The target is a bacterial acyl-CoA thioester hydrolase.

Target sequence: MKPYKHKVAYYETDRMGITHHSNYIRWMEEARVEFLAQAGFGYEQMEEQGVISPVLSANCNYKRSTTFGDTVSIVVYVKEMSPAKIRMGYKMYNAKTGELCTTGETSHCFIASNGRPIRIKRDMPEFFGKMTELAAEYEEENKK

Starting binder sequence: MSKEEILQELKEAIAALFYFAPMSDDDEIYNRLVNALETVIAVYKKVAGEEPDLGFFDESLEKAFKKYGLEEYLEAR

The predicted pose of the binder on its target:
């Protein structure tokens, strides 16, 4: 899967030229949207099927700052896929230096337009299967 | 039981029902669990005066797993 790249905009920085920490959560959303689209399960497709995926939690651990003009390369991976929720991970690198800037994690559930929980394994078997495959790949690659 | 304690019990029930209802392949069982979920949400709304927020989901689910002896679902964290 191809990493998402984001170039830090001037309006995303504070008076000291440092990226405001809230932008990393927004970048995680952008990267997640692209990741799912590359996997064949874009949010537009889910919306057409009447599926909504609320964010249950989001967190970031900031290791190094970024500034205007930096390009941030964001690798998205699936940490866990269960019948009721998905946990996703994010590693963000400075594209020029290769240094890890930020890590993050989000979790999401899936509901129908009427608010009822969706049986993902039964109702979206191709999505469930693909996310489970990606979670297994992550687990194997990060087995320490 | 205080209002806060009642709301916490309701949050744990909501989280557990929301998590486990999708696991059923049996339509009747799924529908019964969703009906129970909707009932508990309605009670929560009456006690709290507001809709439940998804922000309590992960914490309440963890507590429910411990309460019901389902610690196997905690190990992924």
């Amino acid at each position: 899967m191809k990493p998402y790249k984001h170039k830090v905009a001037y309006y995303e920085t504070d008076r000291m030229g440092i990226t405001h920490h809230s932008n990393y959560i927004r970048w995680m959303e952008e990267a997640r949207v692209e990741f799912l689209a590359q996997a064949g399960f874009g949010y537009e497709q889910m919306e057409e099927q009447g599926v909504i995926s609320p964010v249950l939690s989001a967190n970031c651990n900031y290791k190094r700052s970024t500034t205007f003009g930096d390009t941030v390369s964001i690798v998205v991976y699936v940490k866990e896929m269960s019948p009721a929720k998905i946990r996703m991970g994010y590693k963000m690198y400075n594209a020029k230096t290769g240094e890890l800037c930020t890590t993050g994690e989000t979790s999401h559930c899936f509901i129908a337009s009427n608010g009822r929980p969706i049986r993902i394994k039964r109702d979206m078997p191709e999505f469930f299967g693909k996310m489970t495959e990606l979670a297994a790949e992550y687990e194997e690659e990060n087995k320490k | 039981m205080s209002k806060e304690e009642i709301l916490q019990e309701l949050k744990e029930a909501i989280a557990a029902l929301f998590y486990f209802a999708p696991m059923s392949d049996d339509d009747e069982i799924y529908n019964r669990l969703v009906n129970a979920l909707e009932t508990v949400i309605a009670v929560y709304k009456k006690v709290a005066g507001e809709e439940p927020d998804l922000g309590f989901f992960d914490e309440s689910l963890e507590k429910a797993f411990k309460k019901y002896g389902l610690e196997e679902y905690l190990e992924a964290r």

All structures and binding outcomes here are computer predictions, not measurements.

The first candidate carries P22I+D25W and is predicted to bind the target less readily than the starting design. In that baseline, binder P22 in helix 1 rests against target P117, I118 and R119, while loop residue D25 grazes target R119 and R122. The candidate cannot be placed reliably on the target. Both new side chains are bulkier, and one removes a negative charge near arginines, so either could be responsible.

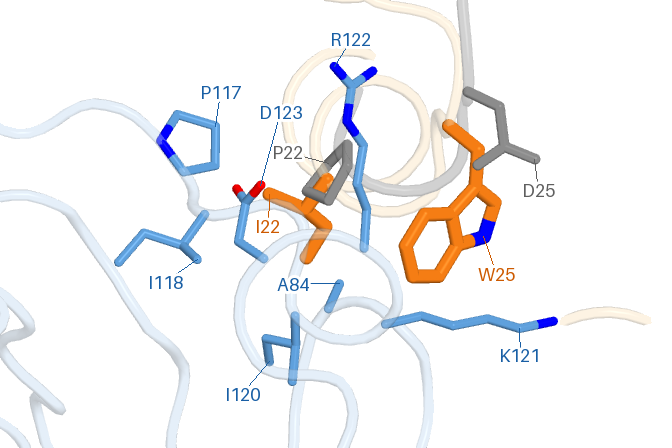
P22I+D25W laid onto the baseline pose near target P117, I118 and R122, with old side chains gray, new ones orange and target residues blue. Throughout, dashed lines are the polar contacts of just the one model drawn; the text goes by what most predictions agree on, which may be fewer bonds.

In silico, the affinity of Y19H+L54F is on par with the baseline. In helix 1, histidine only brushes target A84, where tyrosine lay against it. In helix 3, phenylalanine keeps the leucine's contacts with target P54 and L56 and adds C109. Binder P22 also loses target I118, and binder M23 loses target P83. Gains and losses may cancel, and neither replacement is kept.

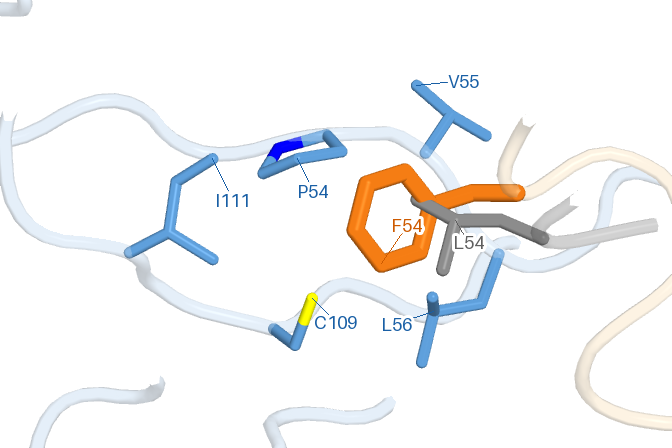
L54F beside target P54, L56, C109 and I111.

Applied to the baseline, Y19N+D27Q is predicted to disfavor binding. Binder D27, in helix 2, forms salt bridges with target R119 and R122, which neutral glutamine cannot reproduce. Asparagine also offers target A84 much less surface than the tyrosine ring does. Either loss is a plausible cause, and no dependable bound arrangement emerges.

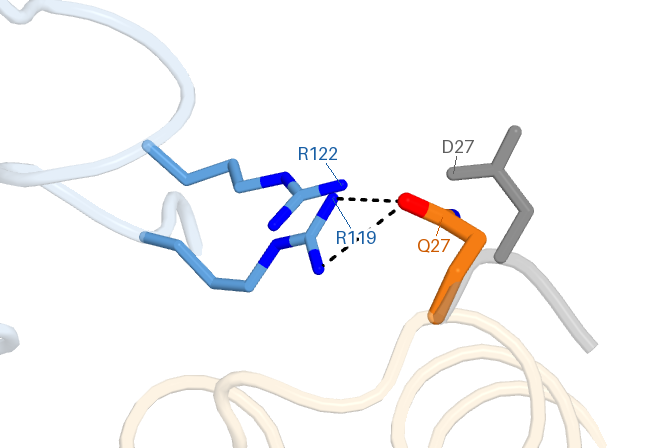
D27Q with target R119 and R122.

With F18W+F57L, the modelled binder appears to hold the target less tightly. Binder F18, in helix 1, lies against a nonpolar patch of target C109, I111 and P117, and binder F57, in helix 3, leans on target L56. Both replacements remain hydrophobic, yet the candidate's position becomes uncertain. Shape may therefore matter: tryptophan could crowd its site, or leucine could cover too little.

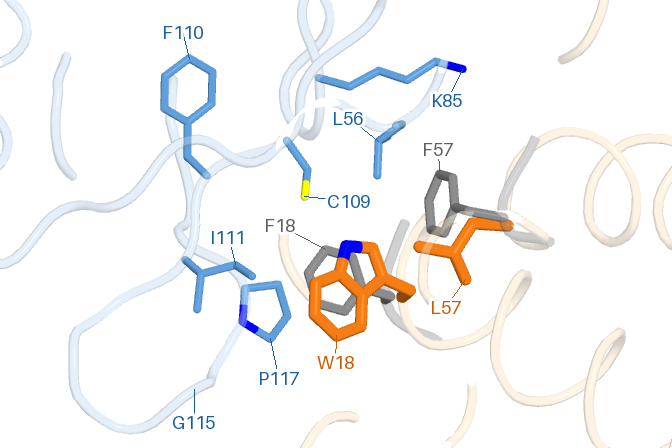
F18W+F57L among target L56, C109, I111 and P117.

Given Y19V+S24K, the binder is expected to engage the target less readily, and its placement is again unresolved. Valine is short and branched, and may not reach target A84 as Y19 does. Binder S24, in the loop after helix 1, makes a backbone hydrogen bond to target R119. Lysine could in principle keep that bond, but it brings a positive charge close to the arginine.

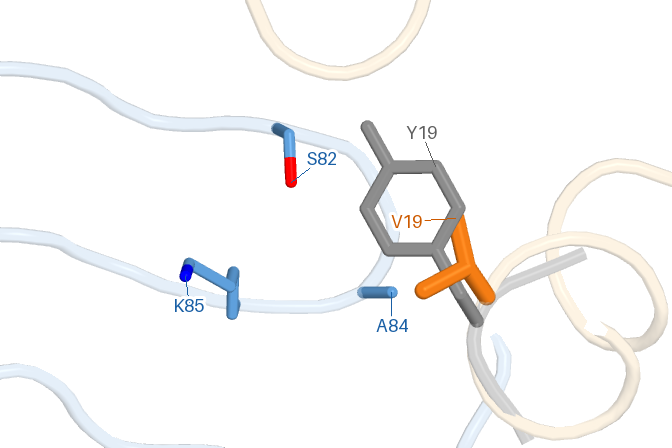
Y19V laid onto the baseline pose near target S82, A84 and K85.

For Y19E+S24D, computed affinity declines relative to the baseline. Negative charges might seem suited to the nearby target K85 and R119, but no convincing complex forms. Glutamate is a poor chemical match for the methyl group of target A84, and aspartate may disturb the binder loop that bonds to R119. Of the substitutes for Y19, only histidine appears in a candidate that holds level, hinting that a ring is useful there.

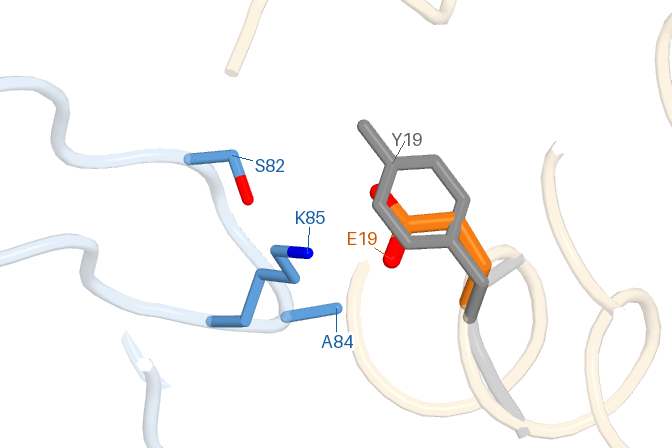
Y19E laid onto the baseline pose beside target A84 and K85.

Introducing D27W+Y30W strongly disfavors predicted binding. Both positions lie in helix 2, where the hydroxyl-bearing Y30 hydrogen-bonds to the backbone of target P117 and lies along R119. Tryptophan lacks that hydroxyl, and at position 27 it lacks the charge that pairs with target R119 and R122. The model finds no trustworthy fit, probably because bulk is a poor substitute for these polar interactions.

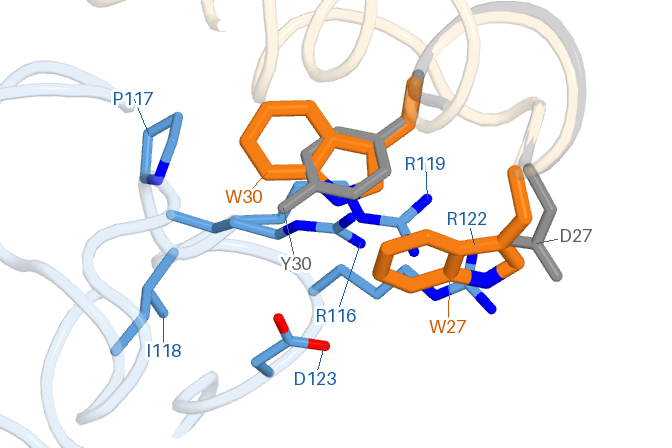
D27W+Y30W laid onto the baseline pose around target P117, R119 and R122.

With D26N+A76T, the binder appears in the model to bind just as tightly. Loop position 26 skims target R119 whether it holds aspartate or asparagine. Position 76, in helix 4, trades a faint contact with target E80 for one with R87. Both sit at the margin of the interface, which may explain their tolerance, and the baseline is unchanged.

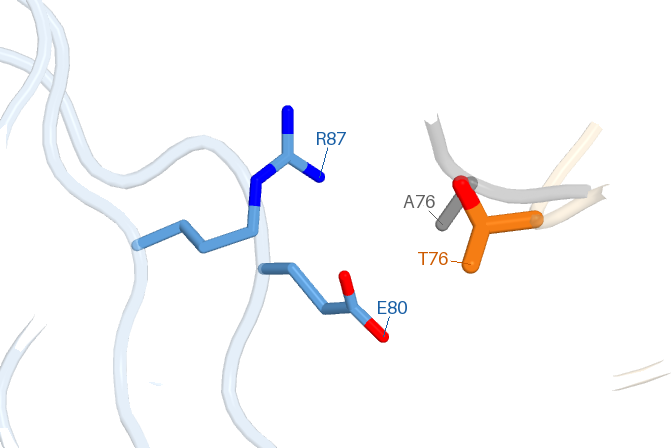
A76T near target E80 and R87.

Bearing L54F+G55K, the binder is predicted to bind the target more readily. The larger ring at binder position 54 retains target P54 and L56 and extends to C109 and I111, on the nonpolar patch that binder F18 also uses. Binder K55 lightly touches target L56, where glycine had no lasting contact, and binder Y19 gains target K85.

Fuller hydrophobic coverage is a likely contributor, and lysine may also steady helix 3 better than flexible glycine. Since L54F gave no net gain alongside Y19H, it cannot take the credit alone. Both replacements enter the baseline.

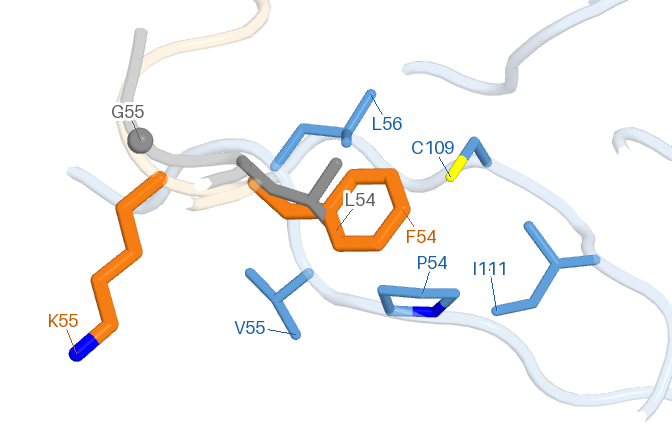
L54F+G55K with target P54, L56, C109 and I111.

The computed affinity of L37V+L61S falls far below the new baseline, with no well-defined bound position. Binder L37, in helix 2, presses against target P117, and the shorter valine may fall short of it. Binder L61, in helix 3, has only a glancing contact with target K85. Both replacements remove nonpolar bulk and are less favorable in helices, so the binder's own fold may suffer too.

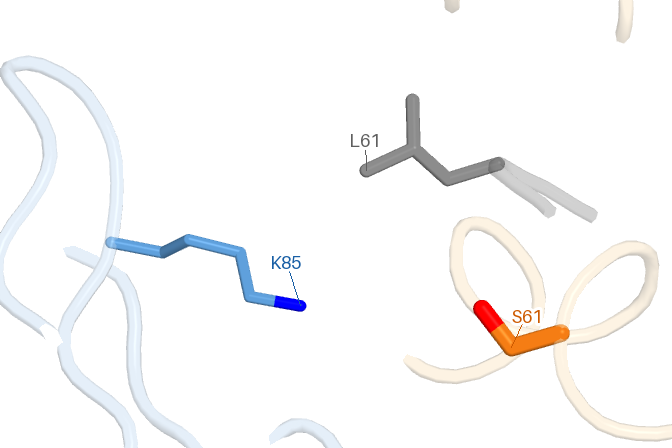
L61S laid onto the baseline pose next to target K85.

Applied to the baseline, E38P+R77Y is expected to hinder binding. Binder E38 forms a salt bridge with target R116, and proline both removes the charge and tends to distort a helix, here helix 2. The binder's terminal R77 only grazes target E80. The candidate's placement is too uncertain to reveal what tyrosine does, but the proline is the more obvious suspect.

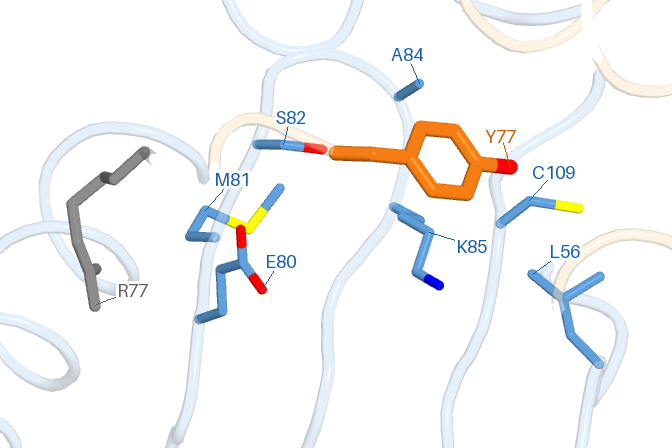
R77Y laid onto the baseline pose near target E80, S82 and K85.

With P22Q+L37D, the modelled binder appears to bind far less tightly and has no dependable orientation. In the baseline, binder P22 and L37 both contact target P117, and P22 also meets R119. The ring of P117 suits nonpolar neighbors. A longer, polar glutamine and a charged aspartate would be costly to bury against it, which may account for the decline.

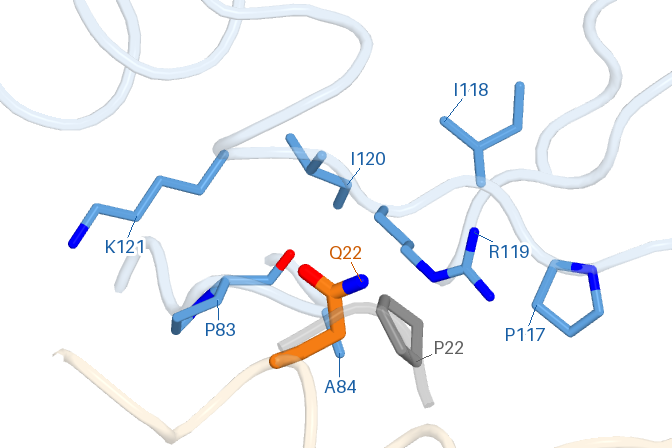
P22Q near target A84, P117 and R119.

Carrying Y30N+F54S, the binder is predicted to bind much less readily. Asparagine is probably too short to reproduce the hydrogen bond from binder Y30 to the target P117 backbone, or its contact with R119. Serine gives up the ring that covers target P54, L56, C109 and I111. Separate parts of the interface are stripped back together, and no reliable complex remains to distinguish their effects.

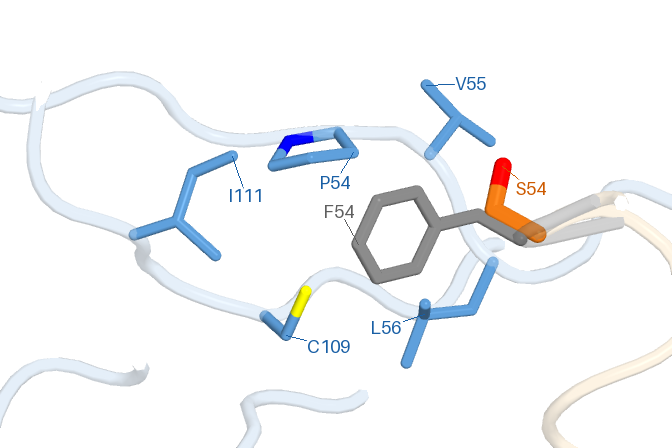
F54S laid onto the baseline pose by target P54, L56, C109 and I111.

In silico, the affinity of P22A+D25E improves greatly over the baseline. Binder A22 sits against target A84, whereas proline contacted P117 and R119. Binder M23 also gains A84, although Y19 loses target K85. Binder E25 keeps the negative charge and the backbone hydrogen bond to target R122 that D25 makes in the baseline.

A small residue at position 22 may let the end of helix 1 settle against the target loop containing A84, consistent with the declines in candidates carrying the larger isoleucine or glutamine. The share due to each replacement is unknown, and both are carried forward.

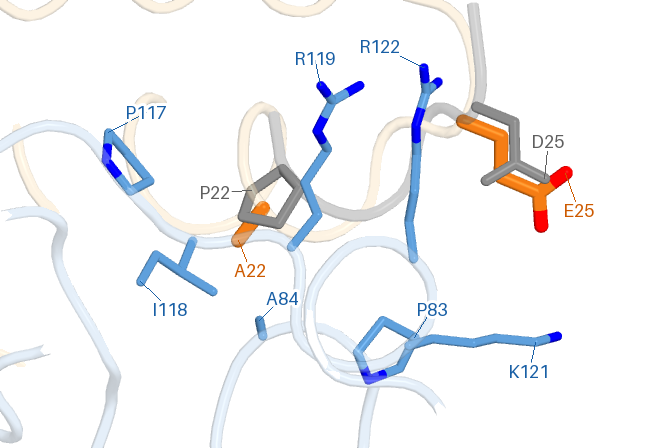
P22A+D25E with target A84, P117, R119 and R122.

Added to this baseline, F18L+E62K strongly disfavors binding in the prediction. Leucine at binder position 18 keeps target P117 but loses C109 and I111, and binder F54 loses C109 as well. A new hydrogen bond from binder N31 to target R116 does not make up the difference. Position 62, in helix 3, has no persistent target contact either way, so the thinner nonpolar coverage is the likelier cause, though the charge reversal could act indirectly.

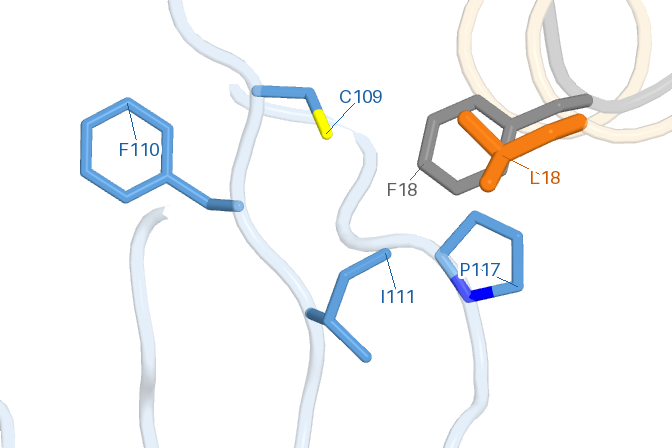
F18L facing target C109, I111 and P117.

With A21I+E38R, the binder appears in the model to bind much less tightly, and its position is left unsettled. Binder A21, in helix 1, just reaches target P117 and R119, where a branched isoleucine may not fit. At binder position 38, arginine replaces the salt bridge to target R116 with a like charge. Crowding, repulsion or both could be at work.

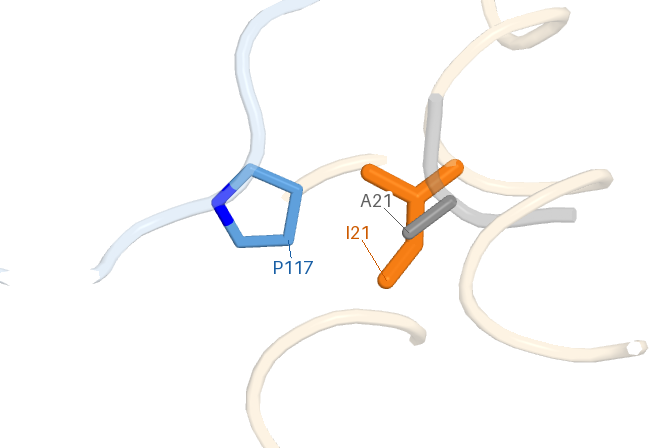
A21I laid out beside target P117.

Given F20L+F57M, the binder is expected to bind the target less readily. Position 20, in helix 1, makes no sustained target contact with either side chain, and binder M57 meets target L56 just as F57 does. The contacts do not explain the decline. The rings may help support the binder's fold, or phenylalanine may fit L56 more snugly than flexible methionine.

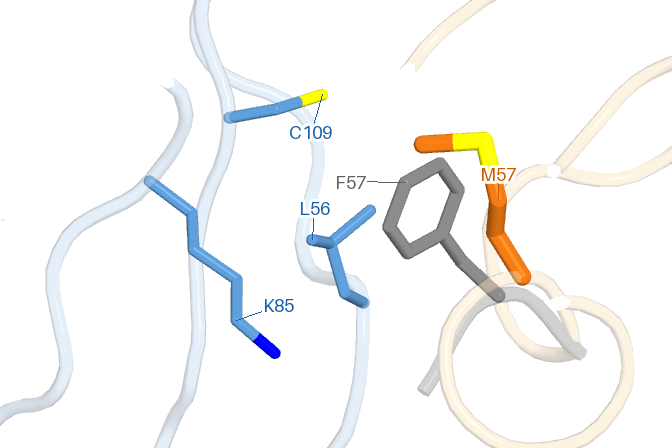
F57M with target L56, K85 and C109.

For F18L+F56G, predicted affinity drops below the baseline. Binder L18 again retains only target P117, even as binder A21 gains P117 and binder N31 bonds to target R116. Binder position 56 has no stable target contact before or after, though glycine may loosen helix 3. F18L now accompanies a decline with different partners, neither at the interface, which strengthens the inference that the ring's reach to target C109 and I111 matters.

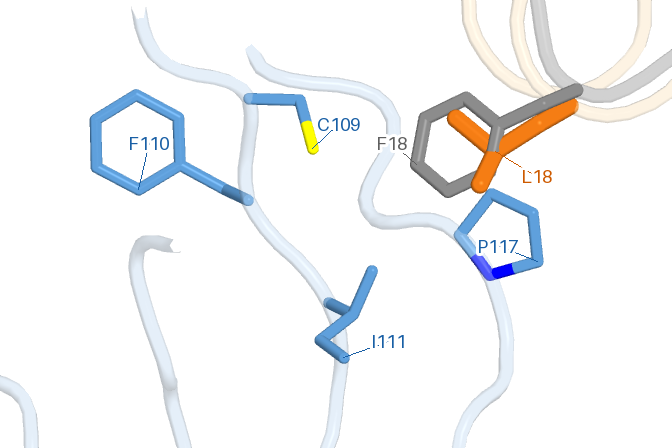
F18L alongside target C109, F110, I111 and P117.

The best design overall combines P22A+D25E+L54F+G55K. It is predicted to bind far better than the starting design, and its interface is modelled with confidence.

Final binder sequence: MSKEEILQELKEAIAALFYFAAMSEDDEIYNRLVNALETVIAVYKKVAGEEPDFKFFDESLEKAFKKYGLEEYLEAR

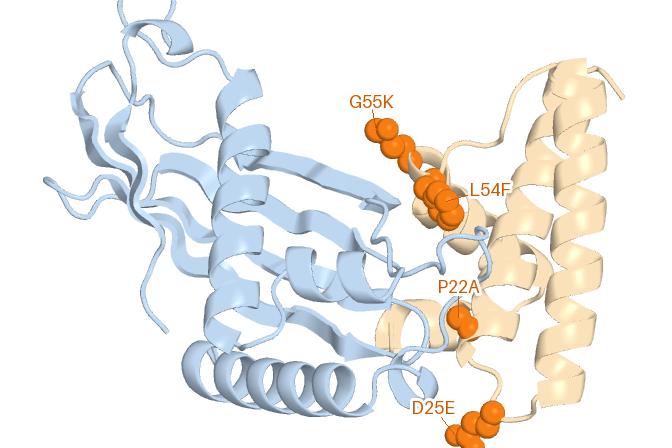
The final complex, with the target pale blue, the binder pale orange and the side chains that differ from the start as orange spheres.

The predictions favor a binder that covers the target's nonpolar surface at P54, L56, C109, I111 and P117 with well-fitted hydrophobic side chains. Phenylalanines at binder positions 18, 54 and 57 supply much of this coverage, with V34 and L37 against target P117. Near target P83 and A84, the favored arrangement is a small alanine at binder position 22, together with M23 and the ring of Y19.

The target's basic residues call for acidic partners: binder D27 for R119 and R122, E38 for R116, and D58 for K85. D58, which is never varied, also hydrogen-bonds to target S57 and S107. Binder Y30 supplies a hydrogen bond to the target P117 backbone, and the backbone of binder E25 supplies one to target R122.

The predictions argue against added bulk at binder positions 21 and 22, tryptophan at 18 or 30, shrinking the main hydrophobic side chains or making them polar, and removing or reversing the charges at 27 and 38. Because every candidate pairs its replacements, these preferences are inferences, best supported where a pattern recurs, as it does at positions 18, 19 and 22.